Substitutions in a minibinder against the ribonuclease P protein component

The target is the ribonuclease P protein component from Gammaproteobacteria.

Target sequence: MTGAVATYPPAYRLRTAACFQRVFRHCDFKVSDRYITVLAKYNTLDHPRLGTVVSIKNAGNAVKRNRIKRLIRESFRFHRSEMGNVDLVVLVRAGISACNNPKIFRALEAHWRKIAAHA

Starting minibinder, 94 residues: GVIDNFSDKYKKLIKKHGITEAEFEDPDNLNPKTAKKLKKLLIEIGKVSKAKSKFFNELLEQAIYLNDNPKDDEDKDEVLLMIFLIIYMAEQAQ

Predicted starting complex, target first:
Amino acid sequence: MTGAVATYPPAYRLRTAACFQRVFRHCDFKVSDRYITVLAKYNTLDHPRLGTVVSIKNAGNAVKRNRIKRLIRESFRFHRSEMGNVDLVVLVRAGISACNNPKIFRALEAHWRKIAAHA
Amino acid sequence: GVIDNFSDKYKKLIKKHGITEAEFEDPDNLNPKTAKKLKKLLIEIGKVSKAKSKFFNELLEQAIYLNDNPKDDEDKDEVLLMIFLIIYMAEQAQ
């Protein structure tokens, strides 16, 4: 865990209002489990983009929120070449703070595989 | 623009608070003046929305907090993303 790994490049961030609206209003598919939902919308780029929604209440506290966001970003980085051209919003639900890192990574990986299968 | 895609109720609320297309379009436009307008919008959405889920209420609370206290540019991106999700959920509840 290094400072260079703490952020992800702006090109892979979901950043604009138009993109948010497309994902929420017209998502192409969703992948969900007890703790994590991923909304996906095909884009016209040559790579996926990621946005995260992680509340302090769902994460437990600010430190745990930062941990969960970092795990999501890291998992995305490792798998983004496999996911196709999709804009992604990751939502977390209450109780995720009790999950250890391997459990969160395995859940995210399963979600990414399902998303890749739609590509 | 993006404001036009909201329902009439929430489109009117956005315009009431003087929030422009440019202010909604890009998190790089989030400045203290815009954040003040967005906070008033979020508070009013909480008052007028028929959405009643625990997730919606927690999302609204987090959006207000993060809008007041962004640590970095990622937080500013997330504020805008939360606002759009909040309005979407509020529209689905009406």

Every structure and binding outcome here is a prediction from a modelled interface, not a measurement.

The first mutant, Glu74Asp, scores level with the starting design, which is retained. On binder helix 5, Glu74 lies against target Tyr8 and Arg73 and forms a salt bridge with that arginine. The shorter aspartate gives up the packing but pairs with both Lys69 and Arg73 of the target, plausibly an even trade.

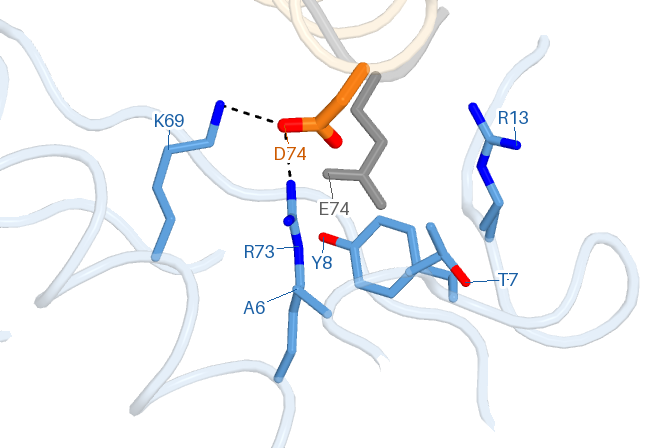
Glu74Asp near target Tyr8, Lys69 and Arg73, with the old side chain gray, the new one orange and target residues blue. Only one of the repeated predictions is pictured each time, with dashes for its possible hydrogen bonds; some don't hold up in repeat predictions, and the text doesn't count them.

Glu78Lys/Phe84Tyr scores far below the starting design. On helix 5, Glu78 pairs with target Arg65 and Lys69, while Phe84 rests among target Ala17, Phe20, Gln21 and Phe24. The mutant cannot be placed reliably, so its contacts are unknown. Repulsion between lysine and the basic patch is a reasonable suspicion, although the tyrosine may contribute.

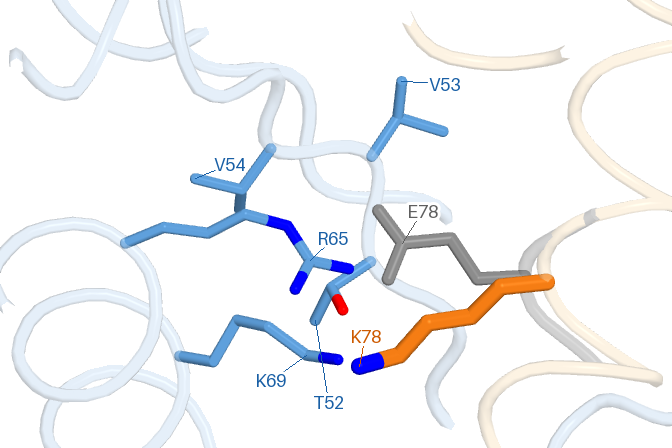
Glu78Lys laid onto the earlier design's pose, beside target Val54, Arg65 and Lys69.

Gln62Glu/Leu81Gly is a much poorer predicted binder than the start. Glu62 on helix 4 preserves the glutamine's contacts with target Ser55 and Ile56. On helix 5, Leu81 reaches target Phe20, Phe24, Gly51, Val53 and Val89, whereas glycine only grazes the phenylalanines. That is the most visible loss, but this pair cannot show what either substitution costs alone.

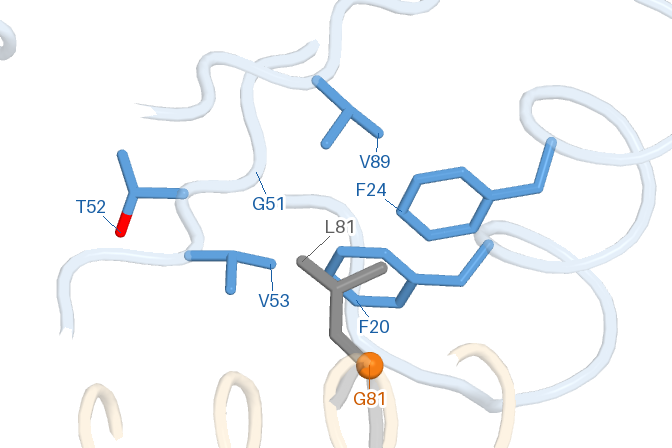
Leu81Gly facing target Phe20, Phe24, Val53 and Val89.

Leu59Val is predicted to strengthen binding and becomes the best design so far. The helix 4 leucine hardly meets target Val53, but valine settles against it, and binder Glu74 gains contact with target Arg13. The compact, branched side chain apparently fits this hydrophobic spot better.

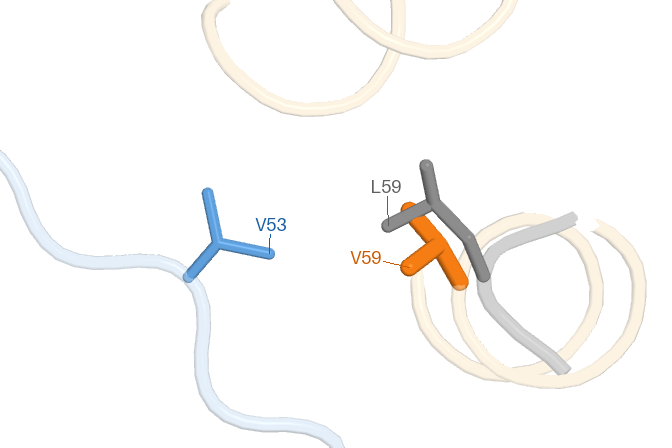
Leu59Val beside target Val53.

With Glu25Ala/Phe84Met the modelled interaction gets stronger, and both substitutions are carried forward. Glu25 on helix 2 only skirts target Thr16 and Ala17 in the preceding model, while Ala25 makes a backbone-to-backbone hydrogen bond with Ala17. Met84 keeps the phenylalanine's partners, and binder Leu80 now meets target Thr16 and Ala17. A smaller residue and a more flexible one may let this region seat more closely, though their shares are unresolved.

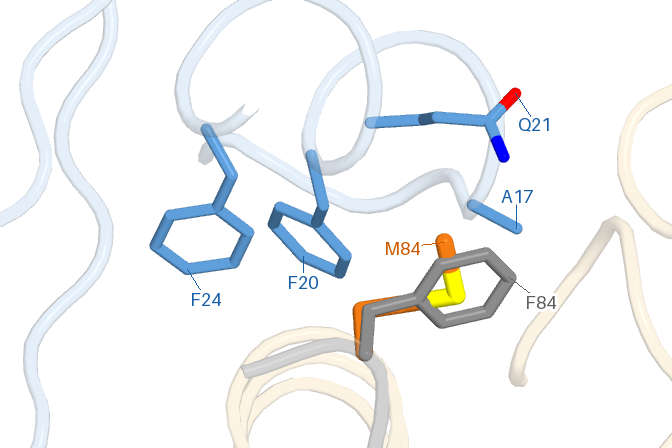
Phe84Met among target Ala17, Phe20, Gln21 and Phe24.

Val2Tyr/Phe55Trp/Glu61Asp scores below the best design so far. Tyr2 in the binder's opening loop repeats valine's contacts with target Ala17, Ala18 and Gln21. On helix 4, Trp55 leans on target Leu91, which phenylalanine only brushed, but Asp61 loses the salt bridge to target Lys57. Shortening the acid or adding bulk could be responsible; the contacts do not decide.

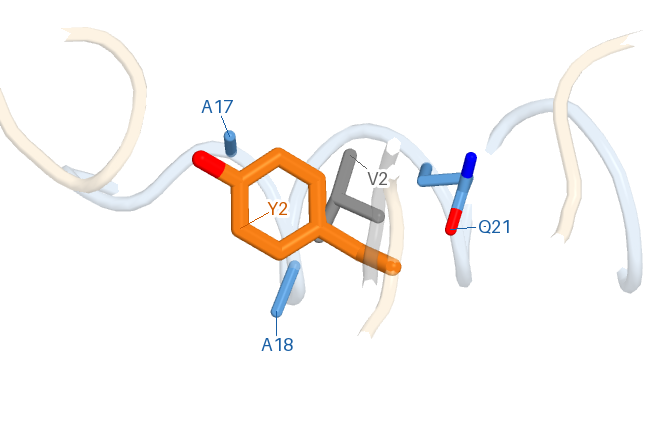
Val2Tyr next to target Ala17, Ala18 and Gln21.

Phe6Ile/Phe55Tyr/Leu81Gly is a better predicted binder, and all three substitutions enter the best design so far. Loop residue 6 remains at the fringe of target Gln21 and Arg25. Tyr55 gains packing against target Arg93, and binder Gln62 and Tyr65 engage target Ala59 as contacts with target Lys57 disappear. Gly81 again surrenders the leucine's hydrophobic contacts, so that loss is affordable in this setting. A shift in how helix 4 sits may compensate, but no single substitution can be credited.

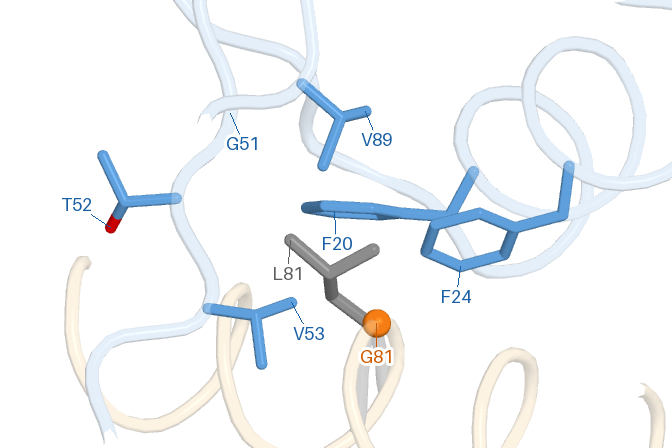
Leu81Gly with target Phe20, Phe24, Thr52, Val53 and Val89.

Ala25Ser/Asp73Tyr/Glu78Gln leaves predicted binding about unchanged and is not kept. Ser25 makes a backbone hydrogen bond to target Ala17, which alanine no longer makes in the current model, and position 73 on helix 5 stays marginal to target Arg13. Gln78 loses the salt bridges to target Arg65 and Lys69 but hydrogen-bonds to Thr52, Arg65 and the Val54 backbone. These bonds, with a new bridge from binder Asp72 to target Lys69, may offset the missing charge.

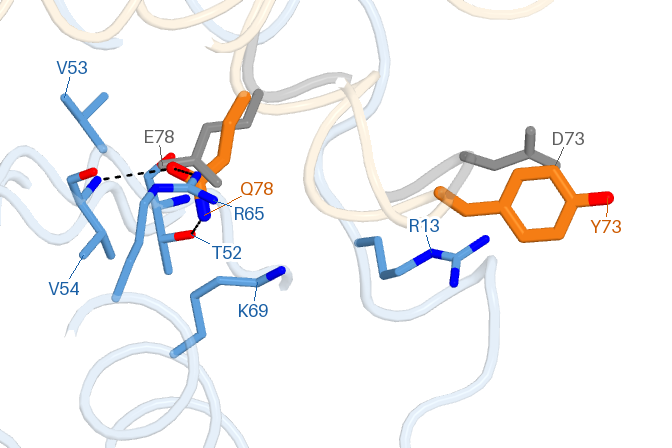
Glu78Gln and Asp73Tyr with target Arg13, Thr52, Val54, Arg65 and Lys69.

Leu80Phe/Met82Val is predicted to weaken binding. Both helix 5 positions keep their target partners, Ala17 and Val53 respectively. Elsewhere, binder Asn5 lets go of target Gln21 and binder Val59 leaves target Val53, while contacts with target Lys57 return. The changed shapes may disturb the seating of neighbouring regions.

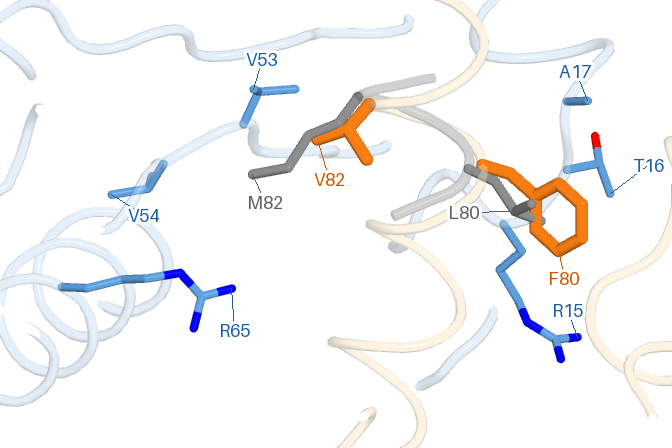
Leu80Phe and Met82Val near target Ala17 and Val53.

Glu74Asp, now made on the best design so far, scores about the same and is set aside. Aspartate again exchanges packing, including that on target Tyr8, for salt bridges to both Lys69 and Arg73, while binder Asp77 loses its bridge to target Arg13. Either acid seems adequate here.

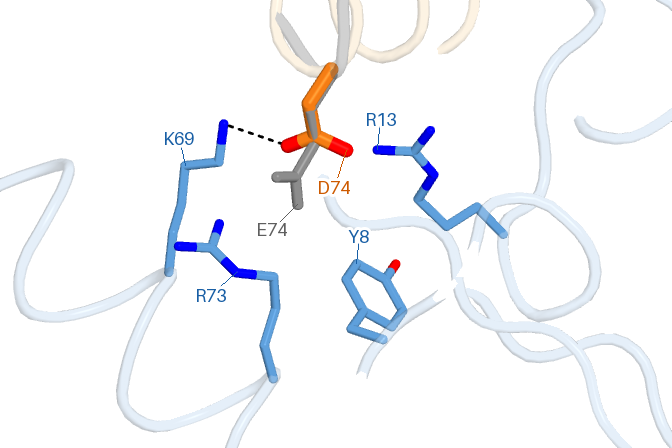
Glu74Asp among target Tyr8, Arg13, Lys69 and Arg73.

Gln62Glu alone makes no appreciable difference to the modelled interaction and is not adopted. Like glutamine, glutamate lies against target Ser55, Ala59 and Arg65 and bonds to the Ile56 backbone; its other backbone bond moves from target Ala59 to Gly60. This suggests that the large drop with Gln62Glu/Leu81Gly depends on the pairing or on the earlier sequence background.

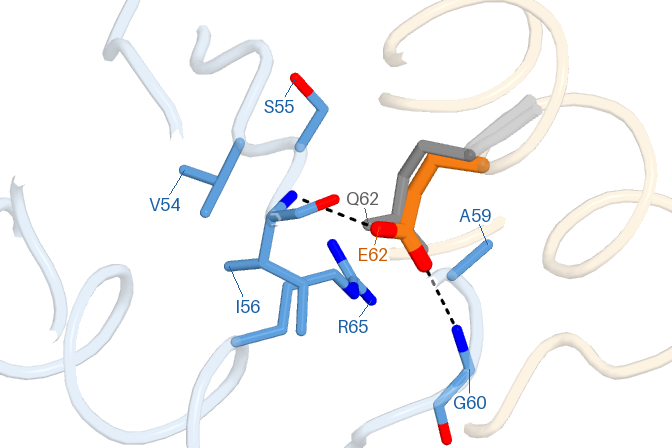
Gln62Glu beside target Ser55, Ile56, Ala59, Gly60 and Arg65.

The modelled interaction gets weaker with Ala25Leu/Met82Tyr. Position 25 remains peripheral. Tyr82 keeps methionine's contact with target Val53 and adds hydrogen bonds to target Arg65 and the Val54 backbone, but binder Gln62 and Tyr65 both part from target Ala59. The larger ring may win its bonds at the expense of helix 4.

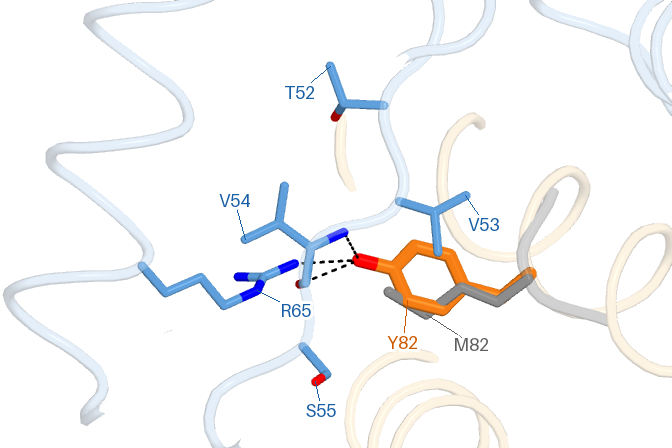
Met82Tyr against target Val53, Val54 and Arg65.

Tyr55Leu/Gln62Asp/Tyr65Asp is a poorer predicted binder than the best design so far. Along helix 4, Leu55 loses the packing on target Arg93, and Asp65 has no lasting partner where tyrosine covered target Ala59 and Gly60. Asp62 hydrogen-bonds to target Ser55 and the Ile56 backbone but no longer reaches Ala59 or Arg65. The combined loss of packing is a plausible cause.

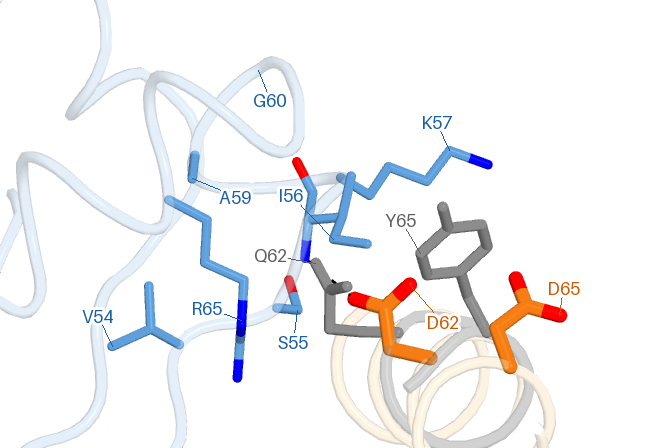
Gln62Asp and Tyr65Asp along target Ser55, Ile56, Ala59 and Gly60.

Val2Ala/Tyr65Val/Glu74Lys scores on a par with the best design so far, which stays. Ala2 retains valine's contacts, and Val65 holds target Ala59 but not Gly60. Lys74 forfeits the salt bridge yet lies along target Tyr8, Arg13 and Arg73. Tolerance of a charge reversal suggests that this bridge is dispensable.

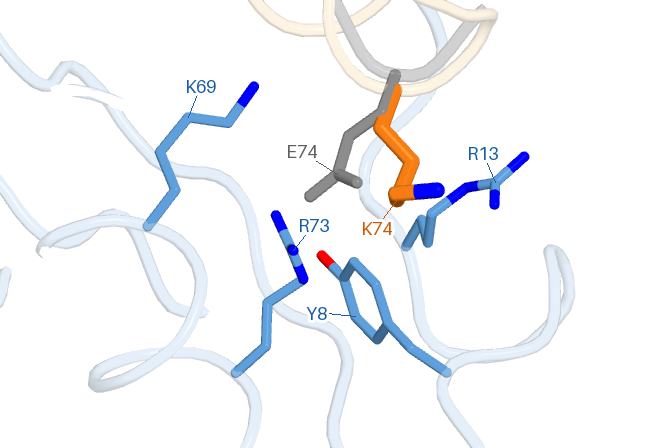
Glu74Lys near target Tyr8, Arg13, Lys69 and Arg73.

Gln62His/Tyr88Asn scores below the best design so far. His62 hydrogen-bonds to target Arg65 in place of glutamine's bonds to the Ile56 and Ala59 backbone. On helix 5, Asn88 still meets target Phe24 but lacks tyrosine's contact with Arg25. Losing an aromatic face against that arginine may matter, though the histidine's effect cannot be separated.

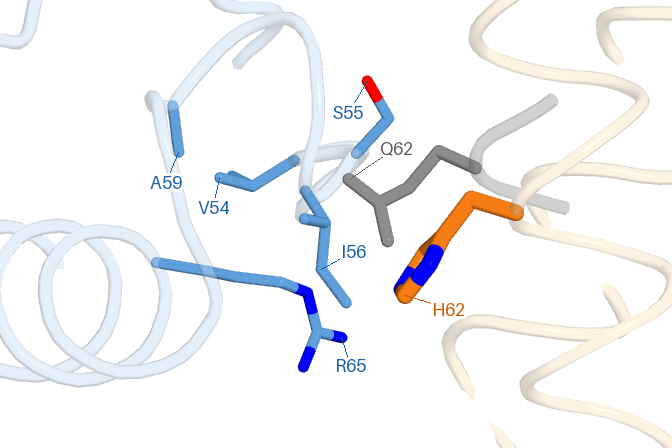
Gln62His beside target Ser55, Ile56, Ala59 and Arg65.

With Gln62Met/Tyr65Val/Asp77Tyr, predicted binding holds roughly steady, and nothing is carried forward. Met62 touches target Ser55 and Arg65 without glutamine's backbone bonds, and Val65 falls out of regular contact. Tyr77 on helix 5 stays against target Arg15 but loses the salt bridges to it and Arg13, which binder Glu74 now pairs with instead of Arg73. The contacts do not explain why these losses cost so little.

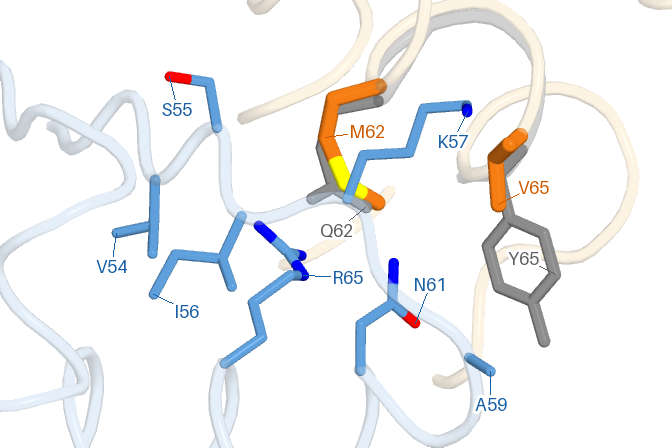
Gln62Met and Tyr65Val near target Ser55, Ile56, Ala59 and Arg65.

Gln62Ser/Asn67Leu/Glu74Asp is a comparable predicted binder and does not replace the best design so far. Ser62 keeps target Ser55 and the bond to the Ile56 backbone, giving up Ala59 and Arg65. Position 67 on helix 4 has no stable target partner before or after, and Asp74 again bridges target Lys69 and Arg73. Renewed contacts from binder Glu58 and Glu61 to target Lys57 may balance the losses.

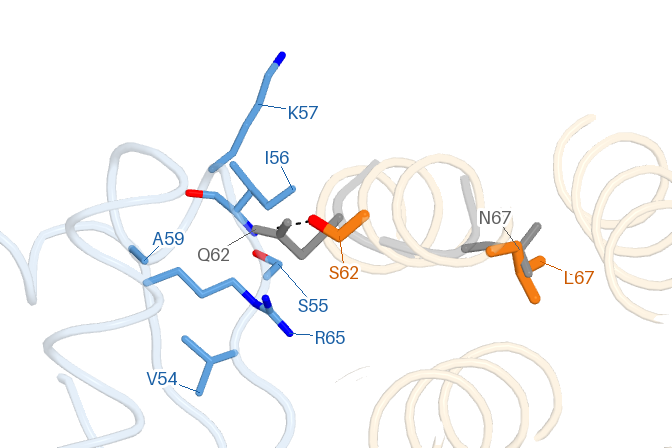
Gln62Ser and Asn67Leu with target Ser55, Ile56, Lys57 and Ala59.

Met82Leu/Leu85Val/Glu91Asp is predicted to weaken binding greatly. Before these helix 5 substitutions, Met82 contacts target Val53, Leu85 spans target Phe24 and Val53, and Glu91 pairs with target Arg25. No dependable bound arrangement emerges for the mutant. Each change keeps the chemical class but shortens the reach, which together may leave the helix poorly fitted.

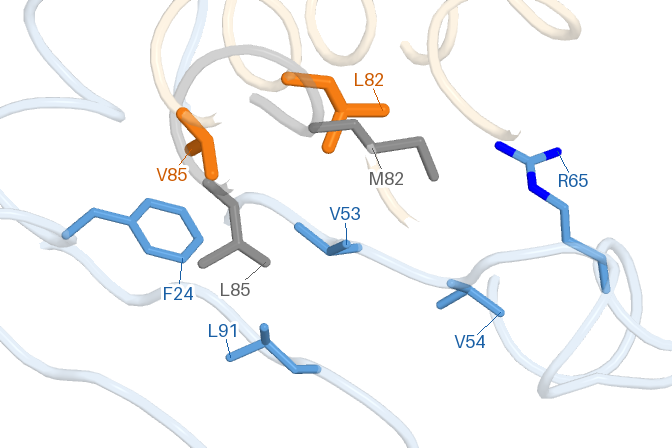
Leu85Val and Met82Leu with target Phe24, Val53 and Leu91.

The best design overall is Phe6Ile/Glu25Ala/Phe55Tyr/Leu59Val/Leu81Gly/Phe84Met. It scores far above the start, and its interface is predicted with confidence.

Final sequence: GVIDNISDKYKKLIKKHGITEAEFADPDNLNPKTAKKLKKLLIEIGKVSKAKSKYFNEVLEQAIYLNDNPKDDEDKDEVLGMIMLIIYMAEQAQ

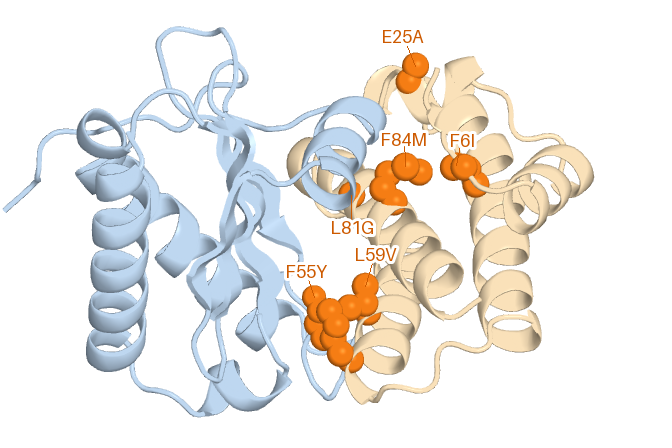
The whole final complex, with the target pale blue, the binder pale orange and side chains that differ from the start as orange spheres.

The predictions favor a hydrophobic face on binder helix 5, with Leu80, Met82, Met84, Leu85 and Tyr88 covering target Ala17, Phe20, Phe24 and Val53. Helix 4 adds Val59 against target Val53, the only gain traced to a single substitution, and Tyr55 against target Arg93. Tyr55, Met84, Ala25, Ile6 and Gly81 are supported only in combination, and Gly81 also appears in a much poorer predicted binder.

Around this face, binder Asp75 and Glu78 meet target Arg65 and Lys69, binder Glu91 meets target Arg25, and binder Val2 and Asn5 hold target Gln21. Position 78 appears to suit glutamate or a hydrogen-bonding glutamine. The acids at binder positions 74 and 77 are replaceable in the combinations tried, and position 62 accepts glutamine, glutamate, methionine or serine against target Ser55.

With the caution that each comes from a combined mutant, the predictions argue against lysine at binder position 78, replacing Met82 with valine, tyrosine or leucine, removing the tyrosine at 55 or 88, and shortening several helix 5 side chains at once.